Interviewer: The target is 8-oxo-dGTP diphosphatase from Planctomycetota: MIGVVVREGRFLLIRRSAHVVAPRYYCFPGGGIHPGESEEEALVREFREELAVEVRPIRKIWRSVTPWQVQLSWWSAEIRGETCPTPNPAEVESVHWTTADEMANLPDSLPSNFEFLQAFRNGLIALRVEDAI

The binder starts as this antibody Fv: VH: QVQLKQSGAELMKPGASVKISCKATGYTYTFYYMEWVKQRPGHGLEWIGEILVGVGHANYNEKFKGKATLTADTSSNTAYMQLSSLTSEDSAVYYCARTPGFYFGSPAPKVEIFWGQGTSVTVSS VL: DIQLTQSPASLSASVGETVTITCRASGNLLDLLAWYQQKQGKSPQLLVYNANNLADGVPSRFSGSGSGTQYSLKINSLQPEDFGNYYCQHLDPGSWTFGGGTKLELK

Computed backbone of the complex, before any changes:
Amino acid sequence: MIGVVVREGRFLLIRRSAHVVAPRYYCFPGGGIHPGESEEEALVREFREELAVEVRPIRKIWRSVTPWQVQLSWWSAEIRGETCPTPNPAEVESVHWTTADEMANLPDSLPSNFEFLQAFRNGLIALRVEDAI
Amino acid sequence: QVQLKQSGAELMKPGASVKISCKATGYTYTFYYMEWVKQRPGHGLEWIGEILVGVGHANYNEKFKGKATLTADTSSNTAYMQLSSLTSEDSAVYYCARTPGFYFGSPAPKVEIFWGQGTSVTVSS
Amino acid sequence: DIQLTQSPASLSASVGETVTITCRASGNLLDLLAWYQQKQGKSPQLLVYNANNLADGVPSRFSGSGSGTQYSLKINSLQPEDFGNYYCQHLDPGSWTFGGGTKLELK
Repeated sequence: MIGVVVREGRFLLIRRSAHVVAPRYYCFPGGGIHPGESEEEALVREFREELAVEVRPIRKIWRSVTPWQVQLSWWSAEIRGETCPTPNPAEVESVHWTTADEMANLPDSLPSNFEFLQAFRNGLIALRVEDAI
Repeated sequence: QVQLKQSGAELMKPGASVKISCKATGYTYTFYYMEWVKQRPGHGLEWIGEILVGVGHANYNEKFKGKATLTADTSSNTAYMQLSSLTSEDSAVYYCARTPGFYFGSPAPKVEIFWGQGTSVTVSS
Repeated sequence: DIQLTQSPASLSASVGETVTITCRASGNLLDLLAWYQQKQGKSPQLLVYNANNLADGVPSRFSGSGSGTQYSLKINSLQPEDFGNYYCQHLDPGSWTFGGGTKLELK
């Protein structure tokens, strides 16, 4: 599952560390769901692990399908309180707040970023007031 | 079911340029990386670079910067590689390859790799 | 960039023997190592992915093992169709690296 956090028209992206698969590529925060874990529980755990923040999952805003036919759930979320995302250097090199236009022009981006952006710009993904601050 | 079909063999003169194609058919996503690989007789396999089909961003092995140029046509699902200023060192079989093994940065539970049939480029003396 | 050192460069063996080919990496591959067989005039064929998973249709006499920086391909009870070239590869987006290859010849 994948987390979408938006602040002032900017999406929260990470740059992956040198120590993980697809090193130094840009992507949204997220990861796999553990056995017995809900999508919301996985989202909270992944943000805690990757960025040392607590998030509140808001709603599922989109569903995509991987090339190997696994569904990915995309959730809007908000960071609890005023904490700043702090990269876990084992997994995350840096944090980035990007507009849609900035995201479109990032080199070294994962294909899922562009599928999200295409769906967002085509109106398939609608962010509501409760999804953005 | 994904198939990669490459353009035919090329016989070229030194100093010329050549452009070879790789057309993907079957079920594919709009945005994916296509990889290019060189194999000279007796020299194993060398990665040339990759291009993000659907966008046009390319990453190169430093050894091939200035030699290879990667482009793509999203509407036809075709990737291209142009080789410039050909020398005898460029005589090789060139492969395109694709793996759907990453999408969001998680490895696929089962990896598949699709290879083109190869394109032979021969640069005459 | 990660470098792969594959050994031996060539190997002679008889039908029915067991052989092992090794691949050493200059850095941790996180098990993202693949093994290929390539016959003369053909595209590489995937044998093993993620260090120890057999690709579909690959006979069970092939097996991969290892982790970190040390990996091996083992072929039990060699068959005539097993002679050819073998390559290891770091199979990660944007960092494809191949070993130098091993030529497996009939003794």

With each chain numbered sequentially, where does the antibody sit?

Designer: It covers the target's loop around Val21, the neighbouring Tyr25, the stretch from Val65 to Trp68, and a loop and helix spanning Asp108 to Gln118. All structures and effects on binding here are a model's predictions, presumably reasonable but not measured.

Interviewer: Heavy Tyr33 lies against the target's Tyr25 and Pro111 and hydrogen-bonds to the Ser109 backbone. What does Tyr33Ser do?

Designer: Predicted affinity is far lower, and the model cannot place the antibody reliably. Serine keeps a hydroxyl but probably lacks the reach for that bond, and it has no ring for packing.

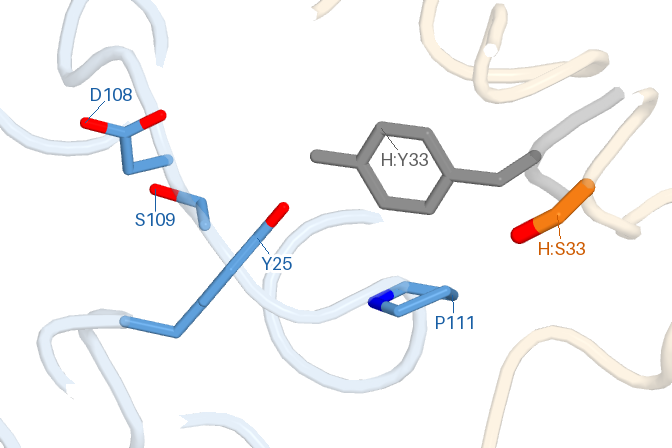
Heavy Tyr33Ser is overlaid on the parent pose near Tyr25, Ser109 and Pro111, with the old side chain gray, the new one orange and target residues blue. Throughout, dashed lines are the polar contacts of just the one model drawn; the text goes by what most predictions agree on, which may be fewer bonds.

Interviewer: Heavy Gly101 just grazes the target's Trp68. What about Gly101Leu?

Designer: The modelled interface deteriorates sharply, leaving no dependable pose. So faint a contact explains little, though the loop may need glycine's flexibility or small size.

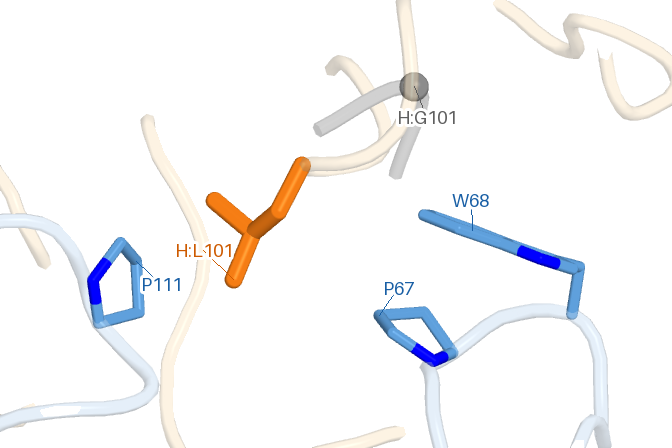
Heavy Gly101Leu is overlaid on the parent pose near the target's Pro67, Trp68 and Pro111.

Interviewer: Heavy Phe31 rests on the target's Pro111, Phe114, Glu115 and Gln118. How does Phe31Ile fare?

Designer: Predicted affinity is much lower, and the binding position becomes uncertain. Both residues are hydrophobic, but branched isoleucine probably cannot cover the helix face as a flat ring does.

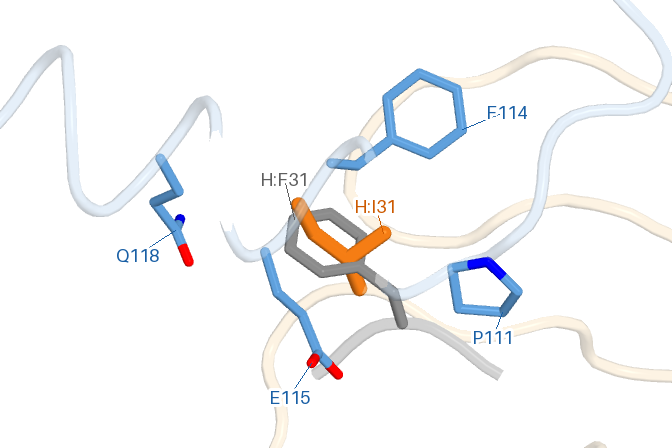
Heavy Phe31Ile is shown with the target's Pro111, Phe114, Glu115 and Gln118.

Interviewer: One variant combines heavy Pro100Arg, Tyr103His and Pro107Phe. On the target, Pro100 touches Pro67, while Pro107 brushes Val21 and Trp68. Tyr103 nestles among Thr66, Pro67, Trp68 and Leu72, and both packs against and hydrogen-bonds to Ser112 and Glu115. What happens?

Designer: The modelled interface deteriorates badly, with no convincing arrangement. Shortening the well-connected tyrosine could be costly, as could replacing two loop-stiffening prolines, but the effects cannot be separated.

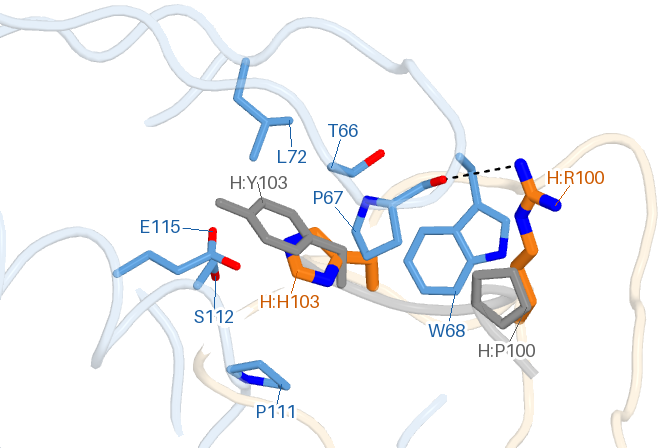
Heavy Tyr103His and Pro100Arg are shown with target residues including Pro67, Trp68, Ser112 and Glu115.

Interviewer: Heavy Leu52 leans on the target's Phe114. And with Leu52Lys?

Designer: Predicted affinity is far lower, and no reliable complex emerges. Lysine presumably brings an unpartnered charge to a spot suited to leucine's nonpolar branches.

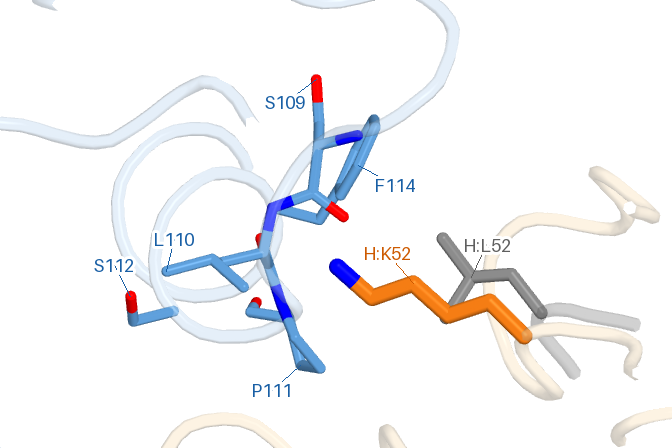
Heavy Leu52Lys is overlaid on the parent pose near the target's Pro111 and Phe114.

Interviewer: Take heavy Tyr33Phe, Gly105Asp and Pro109Arg together. Tyr33 has its contacts with the target's Tyr25, Ser109 and Pro111, the Gly105 backbone hydrogen-bonds to Arg16, and Pro109 meets Trp68. What is the result?

Designer: There is a large deterioration in the modelled interface, and the pose is unresolved. Phenylalanine lacks the hydrogen-bonding hydroxyl, and the other mutations may reshape CDR-H3. Any of them could be responsible.

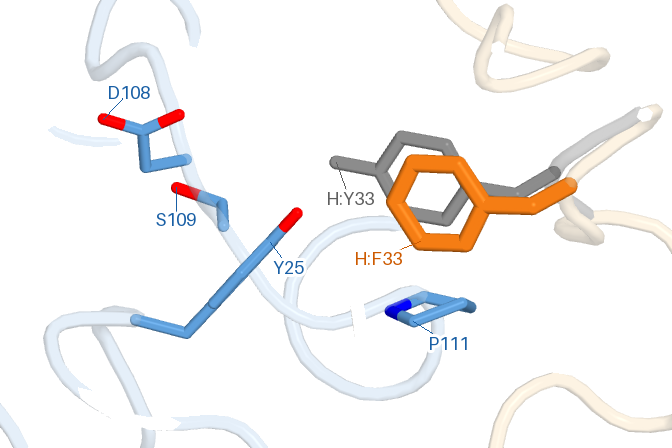
Heavy Tyr33Phe is overlaid on the parent pose near the target's Tyr25, Ser109 and Pro111.

Interviewer: Heavy Pro100 sits against the target's Pro67. What does Pro100Asn do alone?

Designer: Predicted affinity is higher, so this becomes the parent sequence. Asn100 only skims Pro67 and Trp68, but heavy Phe102 gains contact with the target's Tyr25. The benefit may be indirect, with a small polar residue letting the loop settle differently.

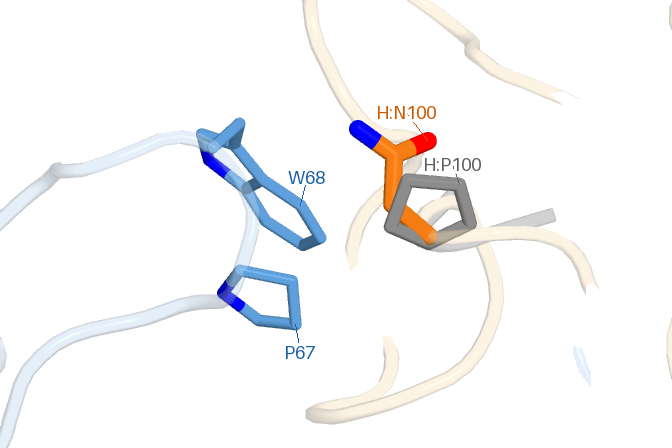
Heavy Pro100Asn is shown with the target's Pro67 and Trp68.

Interviewer: In that parent, heavy Leu52 still contacts the target's Phe114. How about Leu52Pro?

Designer: The modelled interface deteriorates greatly, with no trustworthy placement. Proline is shorter and constrains the backbone. Together with the lysine result, this suggests that the position needs both nonpolar character and leucine's shape.

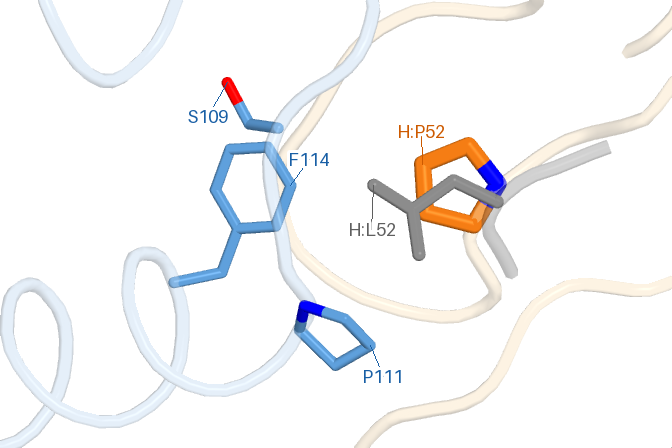
Heavy Leu52Pro is shown with the target's Ser109, Pro111 and Phe114.

Interviewer: Consider heavy Tyr29Phe, Tyr32Phe and Tyr33Trp. Tyr29 lies along the target's Val65 to Pro67, hydrogen-bonding to the Val65 and Thr66 backbone. Tyr32 grazes Pro111, and Tyr33 still engages Tyr25, Ser109 and Pro111. How do they fare together?

Designer: Predicted affinity is much lower, and the model finds no clear binding mode. All three positions stay aromatic but lose their hydroxyls. Missing hydrogen bonds or tryptophan's bulk could explain it, though no single mutation can be blamed.

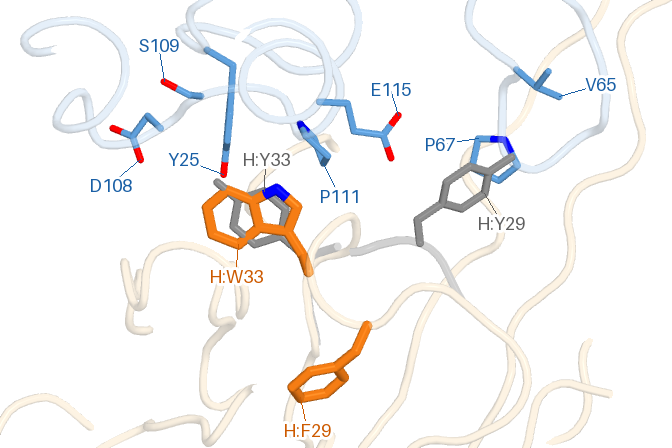
Heavy Tyr33Trp and Tyr29Phe are overlaid on the parent pose near the target's Tyr25, Val65, Pro67 and Ser109.

Interviewer: Heavy Asn100 is in light contact with the target's Pro67 and Trp68. What follows from Asn100Arg?

Designer: The modelled interface deteriorates severely, and the pose is doubtful. Proline and asparagine are both compact and uncharged, so arginine's length or charge is the likely obstacle. It may also have contributed to the earlier result with Pro100Arg.

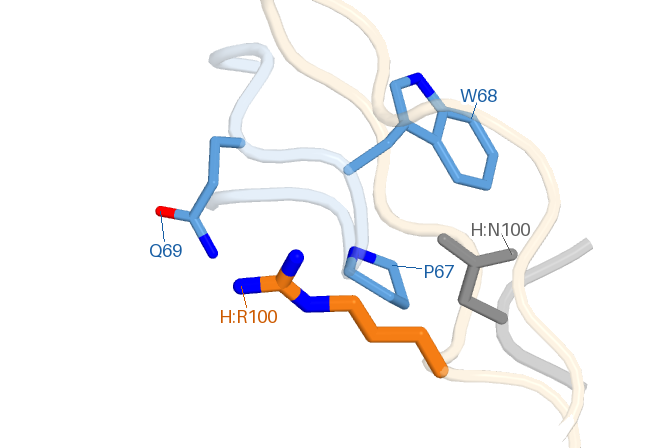
Heavy Asn100Arg is overlaid on the parent pose near the target's Pro67, Trp68 and Gln69.

Interviewer: Another variant joins heavy Tyr33Arg and Phe102Leu with light Leu30Tyr. Tyr33 has its usual partners, Phe102 touches the target's Ala22, Tyr25, Leu110 and Pro111, and Leu30 meets Val20. What comes of it?

Designer: Predicted affinity is far lower, with no credible docking position. Two aromatic rings leave a largely nonpolar patch and a charge arrives, which may explain it, although the light mutation could also contribute.

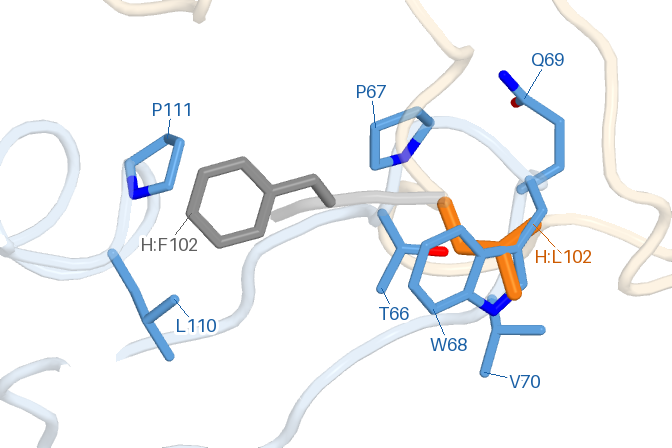
Heavy Phe102Leu is overlaid on the parent pose near target residues including Pro67, Trp68, Leu110 and Pro111.

Interviewer: Light Asp92 hydrogen-bonds to the backbone of the target's Ala22. What does Asp92Tyr do?

Designer: The modelled interface deteriorates heavily, and the antibody has no settled position. A short carboxylate suits a backbone NH, whereas tyrosine probably overshoots it and crowds the loop.

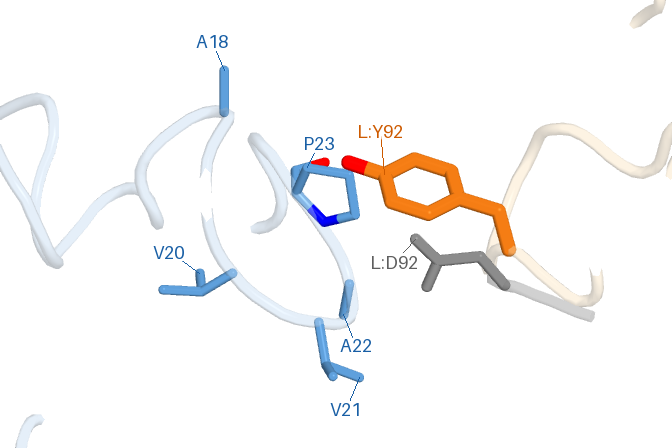
Light Asp92Tyr is overlaid on the parent pose near the target's Val20, Val21, Ala22 and Pro23.

Interviewer: Heavy Ser106 brushes the target's Trp68, heavy Pro107 now rests on Val21, and light Pro93 touches Ala22. What about heavy Ser106Asn and Pro107Val with light Pro93Tyr?

Designer: The modelled interface improves, and all three enter the parent sequence. Light Tyr93 keeps Ala22 and also reaches the target's Tyr25, Leu110 and Pro111. Heavy Val107 stays on Val21, while Asn106 has no consistent partner.

Elsewhere in the heavy chain, Leu52 picks up Pro111, Asn100 settles against Pro67, and Phe102 gives up Tyr25 and Leu110 while gaining Val21. Tyr103 loses its backbone-to-backbone bond with Ser112. Broader coverage from light Tyr93 is a plausible cause of the gain, but the credit belongs to the combination.

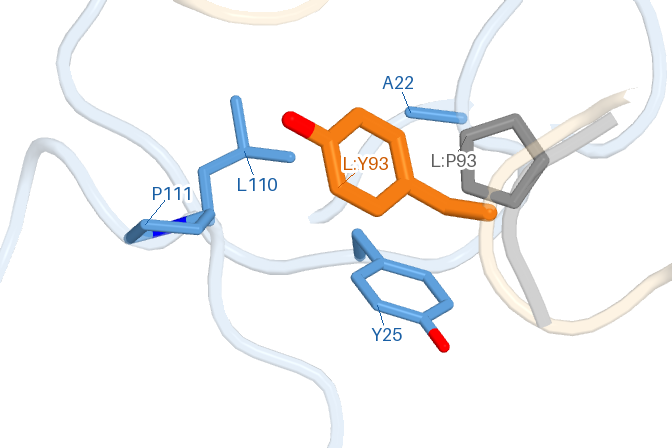
Light Pro93Tyr is shown with the target's Ala22, Tyr25, Leu110 and Pro111.

Interviewer: With light Tyr93 spanning the target's Ala22, Tyr25, Leu110 and Pro111, what does Tyr93Ile do?

Designer: Predicted affinity is higher, and the mutation is kept. Ile93 retains Ala22, Tyr25 and Leu110 but not Pro111, and the light Gly94 backbone loses a hydrogen bond to Tyr25. Meanwhile, heavy Tyr103 gains the target's Ser64 and heavy Asn106 meets Trp68. Isoleucine may reach further than proline while fitting more easily than tyrosine, though the contacts alone do not settle it.

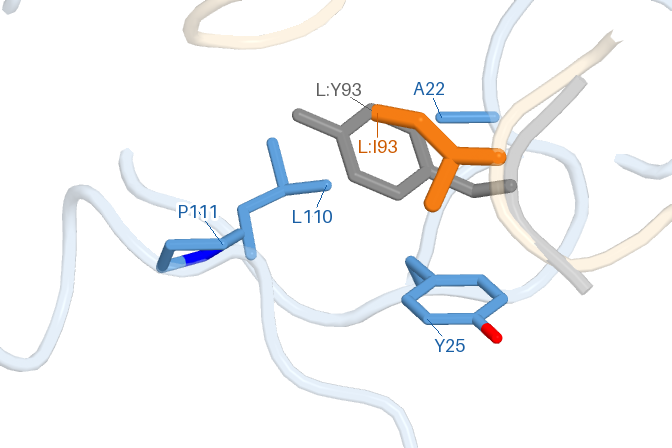
Light Tyr93Ile is shown with the target's Ala22, Tyr25, Leu110 and Pro111.

Interviewer: Which design is best overall?

Designer: It carries heavy Pro100Asn, Ser106Asn and Pro107Val with light Pro93Ile. Its predicted affinity is far higher than at the start, and its interface is modelled with confidence: VH: QVQLKQSGAELMKPGASVKISCKATGYTYTFYYMEWVKQRPGHGLEWIGEILVGVGHANYNEKFKGKATLTADTSSNTAYMQLSSLTSEDSAVYYCARTNGFYFGNVAPKVEIFWGQGTSVTVSS VL: DIQLTQSPASLSASVGETVTITCRASGNLLDLLAWYQQKQGKSPQLLVYNANNLADGVPSRFSGSGSGTQYSLKINSLQPEDFGNYYCQHLDIGSWTFGGGTKLELK

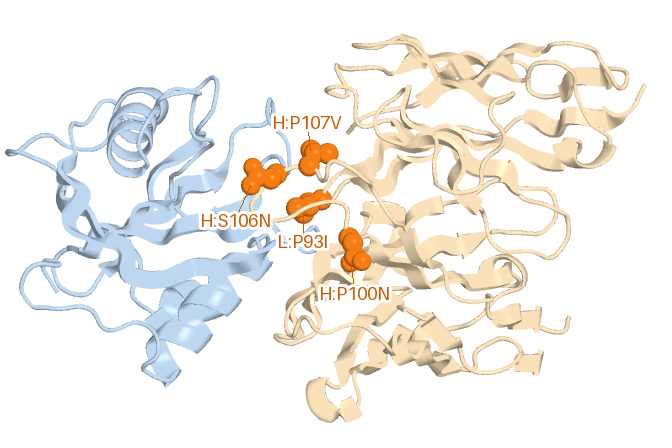
The whole final complex is shown with the target pale blue, the binder pale orange and side chains that differ from the start as orange spheres.

Interviewer: So what does this target want from a binder?

Designer: The predictions favor aromatic and nonpolar cover over the target's Tyr25, Pro111 and Phe114, supplied by heavy Phe31, Tyr33 and Leu52, with Tyr33 also bonding to the Ser109 backbone. Heavy Tyr29 and Tyr103 pair ring packing with hydrogen bonds around Ser64 to Trp68 and Glu115, although they are only mutated in combinations.

Near Pro67, the model prefers compact, uncharged asparagine at heavy 100 and glycine at heavy 101. Around Ala22, it favors a short hydrogen-bond acceptor at light 92 and a medium-sized hydrophobic residue at light 93 that reaches Tyr25 and Leu110. It argues against giving up the rings at heavy 31 and 33, putting lysine or proline at heavy 52, and adding bulky side chains at heavy 100, heavy 101 or light 92.